The target is a type II toxin-antitoxin system HicB family antitoxin from Alphaproteobacteria.

Target sequence: MACNERQALMSYIALIDGAPGGYGVSFPDLPGCVAMGDTLDEATKGAIESLREWVEETEAMGREIPAPRPVDQIVQDDEVREALSEGAILHSVVLIRNMGRKVKANMTLDSGVLAALDATADRLGTNRSSLVERMAQDHLAEYA

Starting minibinder sequence: MSDLERIYRVLERLERIREIYLENLEEFGEEDYPYNEAYYRLYRRIEEVVEETRKKKRELEEQ

Computed backbone of the complex, before any changes:
């Protein structure tokens, strides 16, 4: 139980560089995991999606996923240090792995919160479960 | 540094990554199936990001 939870909640450091209209994301520990966005928020959301995709494809190749390094080690990379000196930032991105299997979960929520979730799902053309999964993928790093 | 210069540096970094992936991809043969398909999908994702970045750079240059 505890081992599975640790596998599902790994965080990787993203390097975000650029300017409004063209932010680029790369992951020092994950060569080729990249994203971009017009704003920092959009680039961050892109980084979450790209991290998930990069891991899925790398595992499909039969390769091990590199372990994340702590930020103290990341900042010692020459390329990272140079980017930071020029205005780049670091951002922690949580990896939420899709296991390819749905499981039932029972939750009790405030009725107003639940109604807001359902209204939002309807507006986006999706369903409650998919919206909850997307919200978790997009925002769990904020609680890490 | 100006916004265009920062975006140019982003593009340079992405281009270097793209070049590495392309070189590796060109070394794959039929014996590397099916993992070469997963690697190719990663390469295509990088190409998409590069092209989006080039487009944004051009849009800013035209302002």

All structures and outcomes here are predicted rather than measured, and real binding may differ.

Trial 1 introduces Arg13Leu in the binder's first helix, where the arginine forms a salt bridge with target Asp17. The variant scores far below the starting design, which remains the baseline. No reliable bound arrangement emerges, so the new contacts are unknown. A purely hydrophobic side chain may be a poor neighbor for the target's carboxylate.

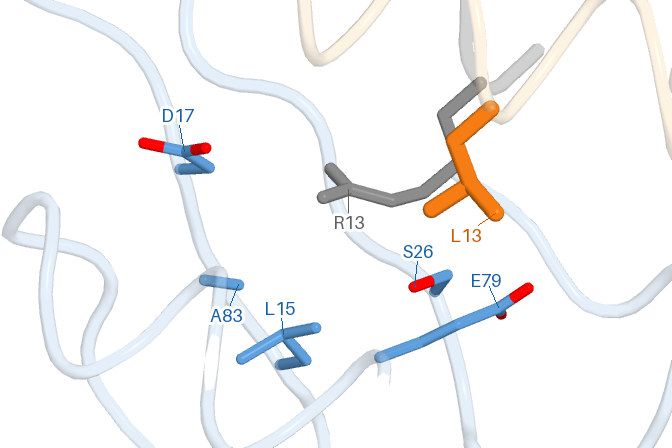
Arg13Leu near target Leu15, Asp17, Ser26, Glu79 and Ala83, with the old side chain in gray, the new one in orange and target residues in blue. These views use one predicted model apiece and draw its polar contacts as dashes; the text follows the consensus of the predictions, so the two can differ.

In trial 2, Arg9Tyr replaces a first-helix arginine that rests against target Glu86 and pairs with its charge. The modelled interaction gets much weaker. Tyrosine still touches Glu86 but cannot form the salt bridge, suggesting that contact without positive charge is insufficient here.

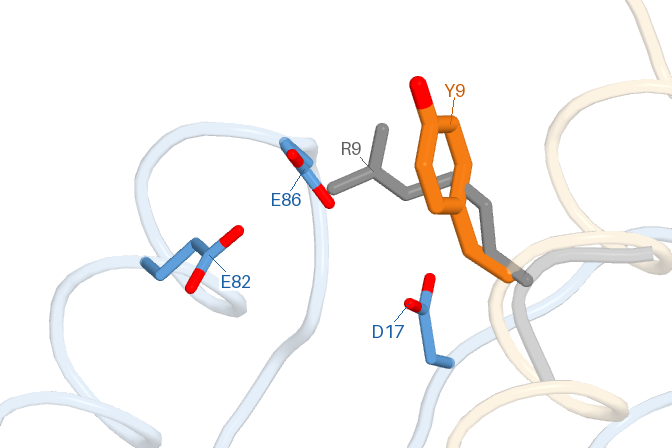
Arg9Tyr with target Asp17, Glu82 and Glu86.

Trial 3 combines Arg41Glu and Arg45Tyr in the binder's second helix, where the arginines form salt bridges with target Glu57 and Glu53, respectively. The pair underperforms badly in silico, and the binder cannot be placed with confidence. Removing positive charge and adding a carboxylate opposite an acidic helix is a plausible cause, though the mutations' shares are unknown.

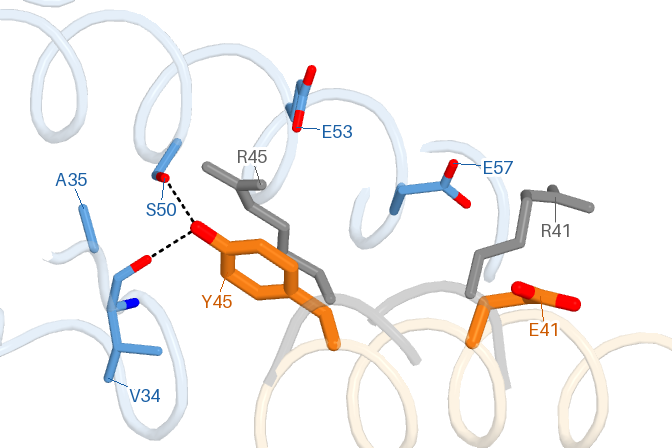
Arg41Glu and Arg45Tyr near target Val34, Ser50, Glu53 and Glu57.

Trial 4 pairs Arg9Lys, at the salt bridge to target Glu86, with Ile17Glu, at a first-helix position that only grazes target Gly32 and Val34. The result scores below the baseline. Lys9 keeps the bridge, Glu17 hydrogen-bonds to the Gly32 backbone and meets Val34, and binder Arg16 gains a salt bridge to target Glu79. The cost of placing a charge against a nonpolar patch may outweigh these gains.

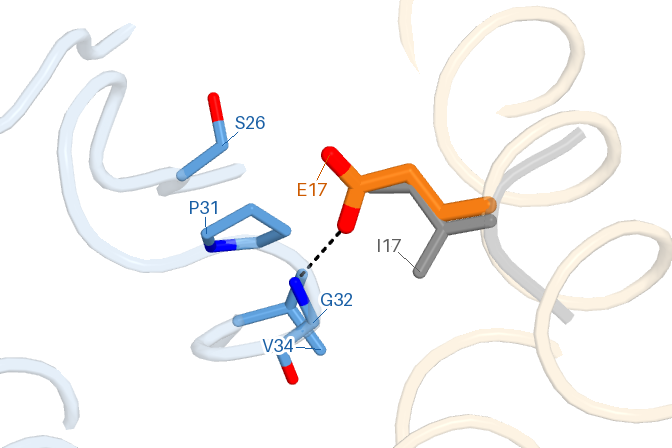
Ile17Glu with target Ser26, Pro31, Gly32 and Val34.

Trial 5 tests Arg9Lys alone, again replacing the arginine paired with target Glu86. The modelled interaction gets stronger, and this variant becomes the baseline. Lysine preserves both the packing and the salt bridge, while binder Ile7 gains contact with target Ala19. These small differences do not clearly explain the improvement, but the comparison points to Ile17Glu as the liability in trial 4.

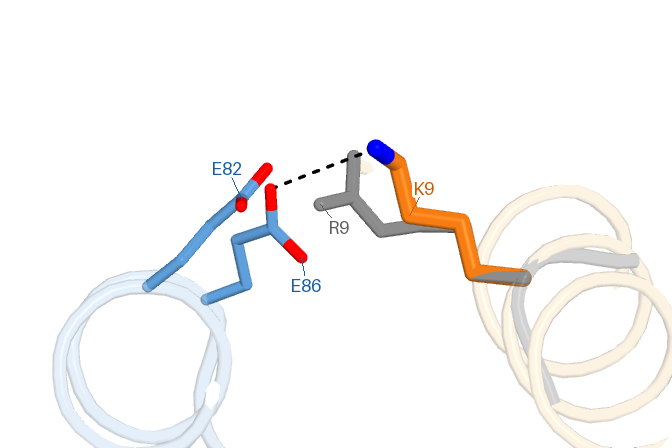
Arg9Lys with target Glu82 and Glu86.

Trial 6 makes Tyr21Met in the first helix and Ile46His in the second. The tyrosine lies against target Pro31 and Gly32 and hydrogen-bonds to the Pro31 backbone, while the isoleucine contacts Gly32 and Val34. This design falls far below the baseline in silico, with no dependable placement on the target. Methionine lacks the tyrosine's hydroxyl and histidine is more polar than isoleucine, so either could disturb the fit around this loop.

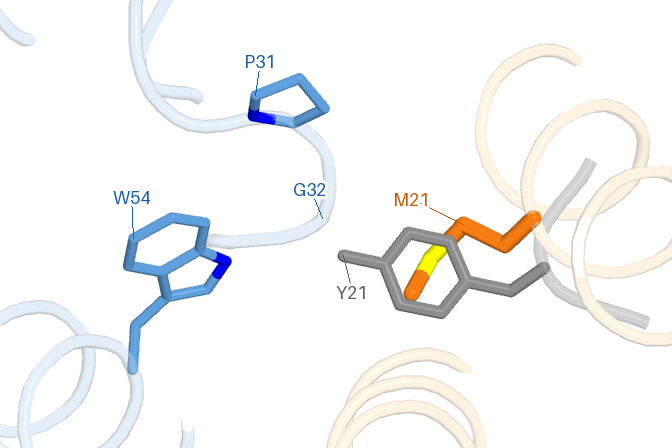
Tyr21Met with target Pro31, Gly32 and Trp54.

In trial 7, Tyr39Phe alters a second-helix residue touching target Met61, and Arg41Glu replaces the partner of target Glu57. The modelled interaction weakens sharply. Phe39 still meets Met61, and binder Lys56 gains contact with target Gly21, but Glu41 now sits against Glu57 without a salt bridge. Repulsion between like charges is the likelier cause, consistent with trial 3, although Arg41Glu is not isolated in either.

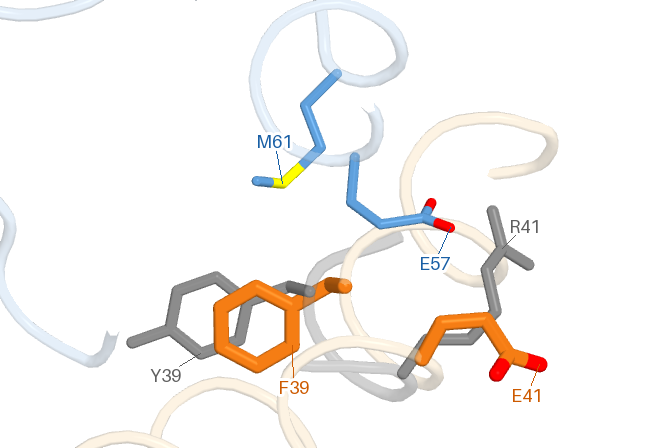
Tyr39Phe and Arg41Glu with target Glu57 and Met61.

Trial 8 brings together Leu14Phe in the first helix and Ala38Ser in the second, whose original side chains touch target Val34 and Met61, respectively. The design outperforms the baseline in silico, and both mutations are carried forward. Phe14 reaches target Gly24 and Val25 as well as Val34, although binder Ile46 loses its Val34 contact. Ser38 stays against Met61 and hydrogen-bonds to target Glu57. Broader coverage of the target's strands, the new hydrogen bond, or both may account for the gain.

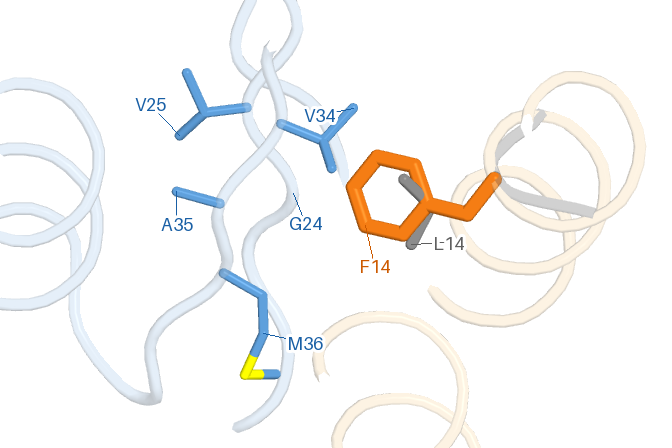
Leu14Phe with target Gly24, Val25, Val34, Ala35 and Met36.

Trial 9 combines Ile17Tyr with Thr53Leu in the second helix. The isoleucine makes only marginal contact with target Gly32 and Val34, as does the threonine with target Met36. Scoring above the baseline, the variant takes its place. Tyr17 lies against Pro31, Gly32 and Val34, Leu53 covers Gly22 and Met36, and binder Ile46 regains Val34, while minor contacts elsewhere disappear. Larger side chains probably fill loosely occupied space, though neither mutation can be credited alone.

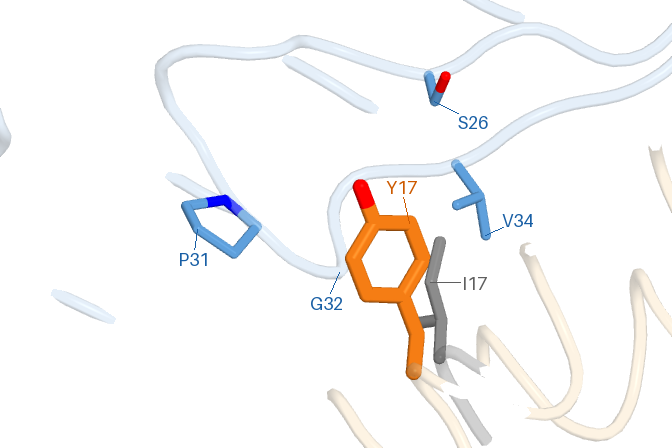
Ile17Tyr with target Ser26, Pro31, Gly32 and Val34.

Trial 10 applies Tyr21Met and Leu42Ile. In this baseline, binder Tyr21 touches target Gly32 and hydrogen-bonds to Trp54 and the Pro31 backbone, while second-helix Leu42 rests on target Trp54 and Glu57. The modelled interaction gets weaker. Ile42 keeps the leucine's partners, but Met21 merely brushes Gly32, and binder Tyr17 loses Pro31 and Gly32. Despite small gains elsewhere, the loss of tyrosine's hydrogen bonds probably loosens the hold on this loop.

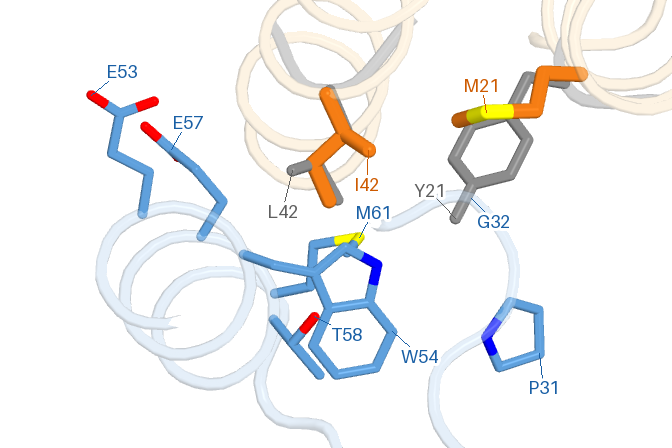
Tyr21Met and Leu42Ile near target Pro31, Gly32, Trp54 and Glu57.

In trial 11, Tyr35Phe and Tyr39Ile replace second-helix tyrosines that both lie against target Met61. The variant underperforms in silico. Both new side chains still touch Met61, so the contacts do not explain the decline.

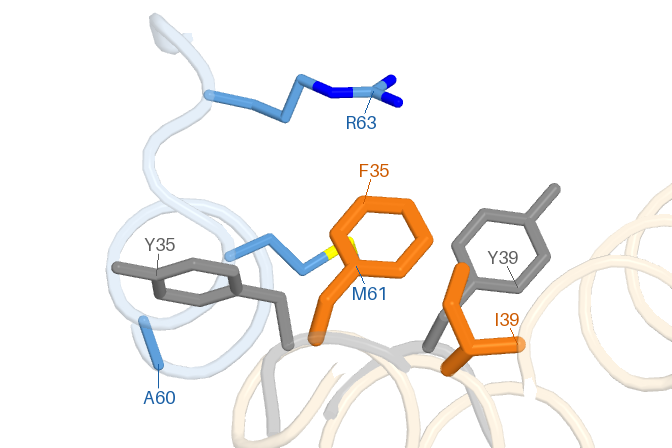
Tyr35Phe and Tyr39Ile with target Ala60, Met61 and Arg63.

Trial 12 joins Ile46His, at the contact with target Gly32 and Val34, to Glu52Lys, at a second-helix position touching target Met36. It scores below the baseline. Lys52 keeps Met36, whereas His46 retains only Val34. Binder Tyr21 also trades its hydrogen bonds to target Pro31 and Trp54 for the Gly32 backbone. Either this rearrangement or the charge reversal at position 52 could be responsible.

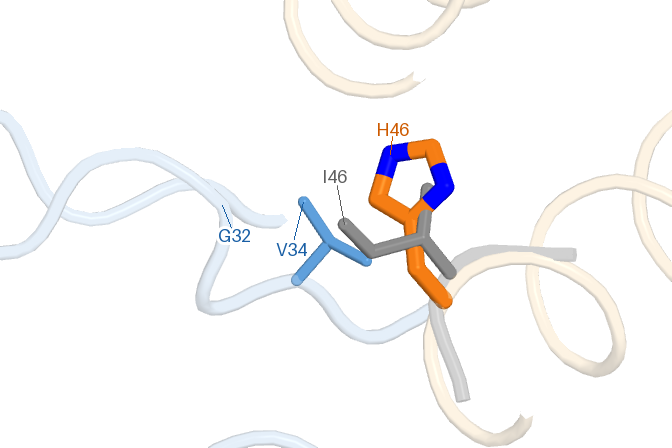
Ile46His from trial 12, with target Gly32 and Val34.

Trial 13 couples Ile46His with Tyr35Ser, changing the binder's contacts with target Gly32 and Val34 and with Met61, respectively. The modelled interaction is essentially unchanged, and the baseline stays. Ser35 touches Met61 and hydrogen-bonds to its backbone. His46 again loses Gly32 and binder Tyr21 switches partners as before, so that rearrangement need not be costly and may not explain trial 12.

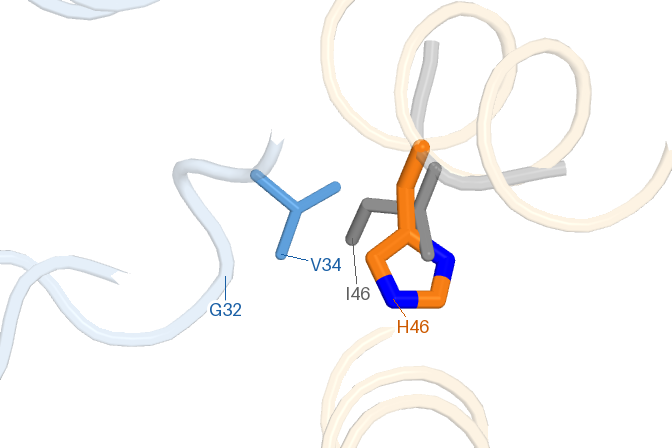
Ile46His from trial 13, with target Gly32 and Val34.

Trial 14 makes Tyr35Ser alone, removing the ring that rests on target Met61. The variant scores about level with the baseline and is not adopted. Serine again contacts Met61 and hydrogen-bonds to its backbone, perhaps compensating for the lost ring. Set beside trial 13, this also indicates that Ile46His costs little when Ser35 is present.

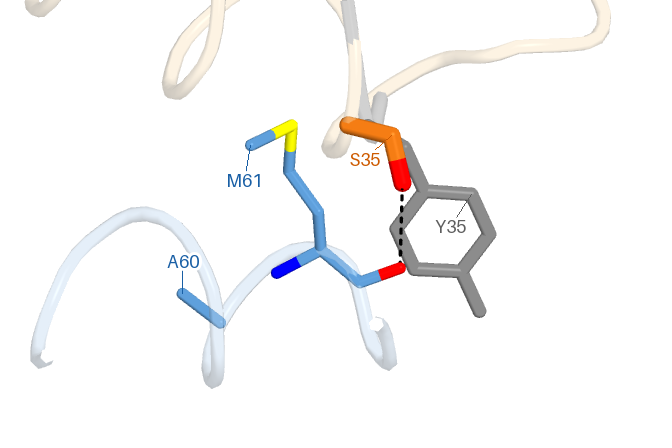
Tyr35Ser with target Ala60 and Met61.

In trial 15, Tyr17Glu accompanies Ile46His. Both original residues contact target Gly32 and Val34, and the tyrosine also covers Pro31. The design underperforms the baseline in silico. Glu17 hardly reaches the patch, while His46 touches Val34 and hydrogen-bonds to the Gly32 backbone. Binder Tyr21 switches partners again, and binder Arg16 loses its salt bridge to target Glu79. Given trials 4 and 13, the glutamate at position 17 is the more likely cause.

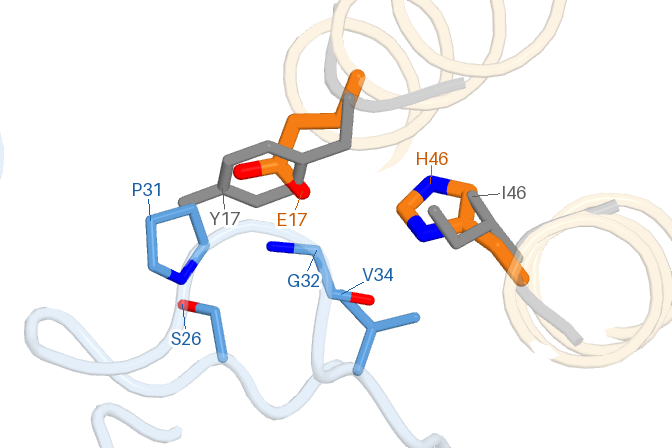
Tyr17Glu and Ile46His with target Ser26, Pro31, Gly32 and Val34.

Trial 16 introduces Arg13His, replacing an arginine that now forms salt bridges with target Asp17 and Glu79. In silico it performs on a par with the baseline, which is retained. His13 only skims target Ser26 and Glu79, but binder Arg6 takes over the bridge to Asp17 and hydrogen-bonds to the backbones of target Gly18 and Gly87. This compensation, histidine's polarity or the mutations adopted since trial 1 may explain why histidine is tolerated where leucine was not.

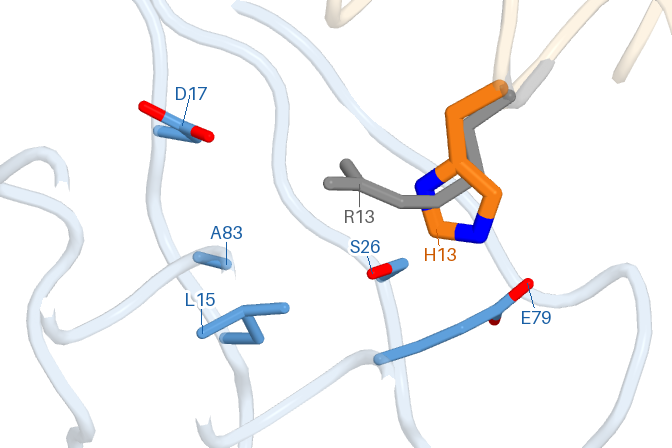
Arg13His with target Leu15, Asp17, Ser26, Glu79 and Ala83.

Trial 17 makes Ile7Lys and Arg16Leu in the first helix. The isoleucine touches target Ala19 and Gly22, and the arginine pairs with target Glu79. The variant scores far below the baseline. Lys7 keeps the isoleucine's partners, adds Gly21 and hydrogen-bonds to the Pro20 backbone, whereas Leu16 has no persistent target contact. The lost salt bridge, a charge placed against a nonpolar loop, or both may be responsible.

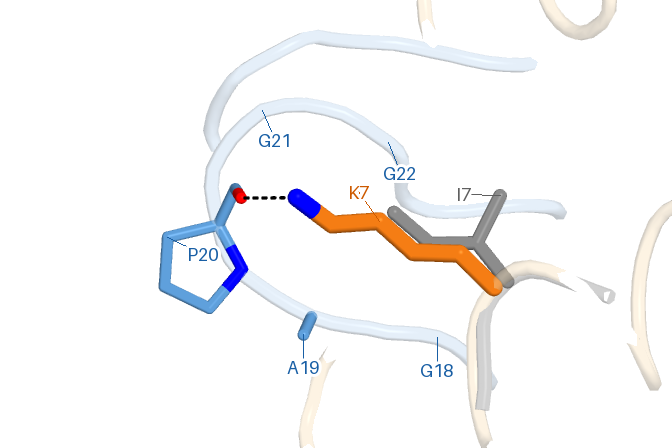
Ile7Lys with the target loop from Gly18 to Gly22.

In trial 18, Arg6Gln replaces a first-helix residue that touches target Gly18 and hydrogen-bonds to the Glu86 backbone. The modelled interaction holds roughly steady, and the mutation is not kept. Gln6 retains Gly18 but loses the hydrogen bond, which apparently contributes little in this baseline.

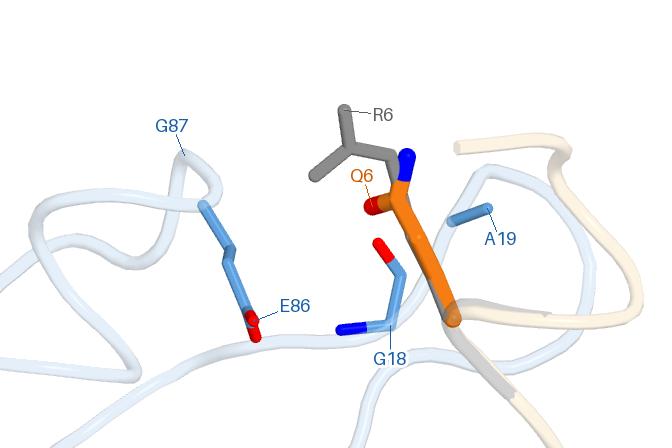
Arg6Gln with target Gly18, Ala19, Glu86 and Gly87.

The best design overall is that of trial 9, carrying Arg9Lys, Leu14Phe, Ile17Tyr, Ala38Ser and Thr53Leu. It far outperforms the starting design in silico, and its interface is predicted with confidence.

Final sequence: MSDLERIYKVLERFERYREIYLENLEEFGEEDYPYNESYYRLYRRIEEVVEELRKKKRELEEQ

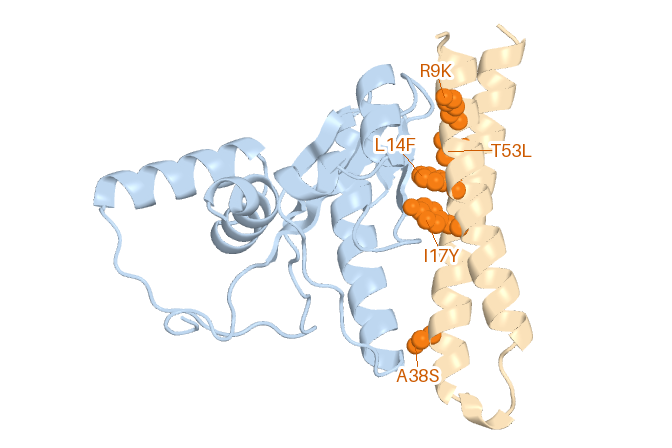
The final complex, with the target in pale blue, the binder in pale orange and side chains that differ from the start as orange spheres.

The predictions favor a binder that covers the target's nonpolar strands and loops and meets the flanking acids with positive charge. At the center, they favor aromatic rings at binder positions 14 and 17, over target Gly24, Val25, Pro31, Gly32 and Val34, and leucine at 53, against Gly22 and Met36, although these gains come from paired mutations. Binder Ile7, Leu42, Ile46 and Val49 extend the nonpolar surface. Tyrosine at 21 supplies hydrogen bonds to target Trp54 and the Pro31 backbone, and Ser38 adds a hydrogen bond to Glu57.

Around this center, the favored design sets Lys9 against target Glu82 and Glu86, Arg13 against Asp17 and Glu79, Arg16 against Glu79, Arg41 against Glu57, Arg45 against Glu53, and Lys56 against Asp38. There is room for variation in the binder, with Gln6, His13, Ser35 and, alongside Ser35, His46 all tolerated. The predictions disfavor tyrosine at 9, leucine at 13 and glutamate at 17. Evidence from combined mutations also argues against glutamate at 41, methionine at 21 and the pairing of Lys7 with Leu16.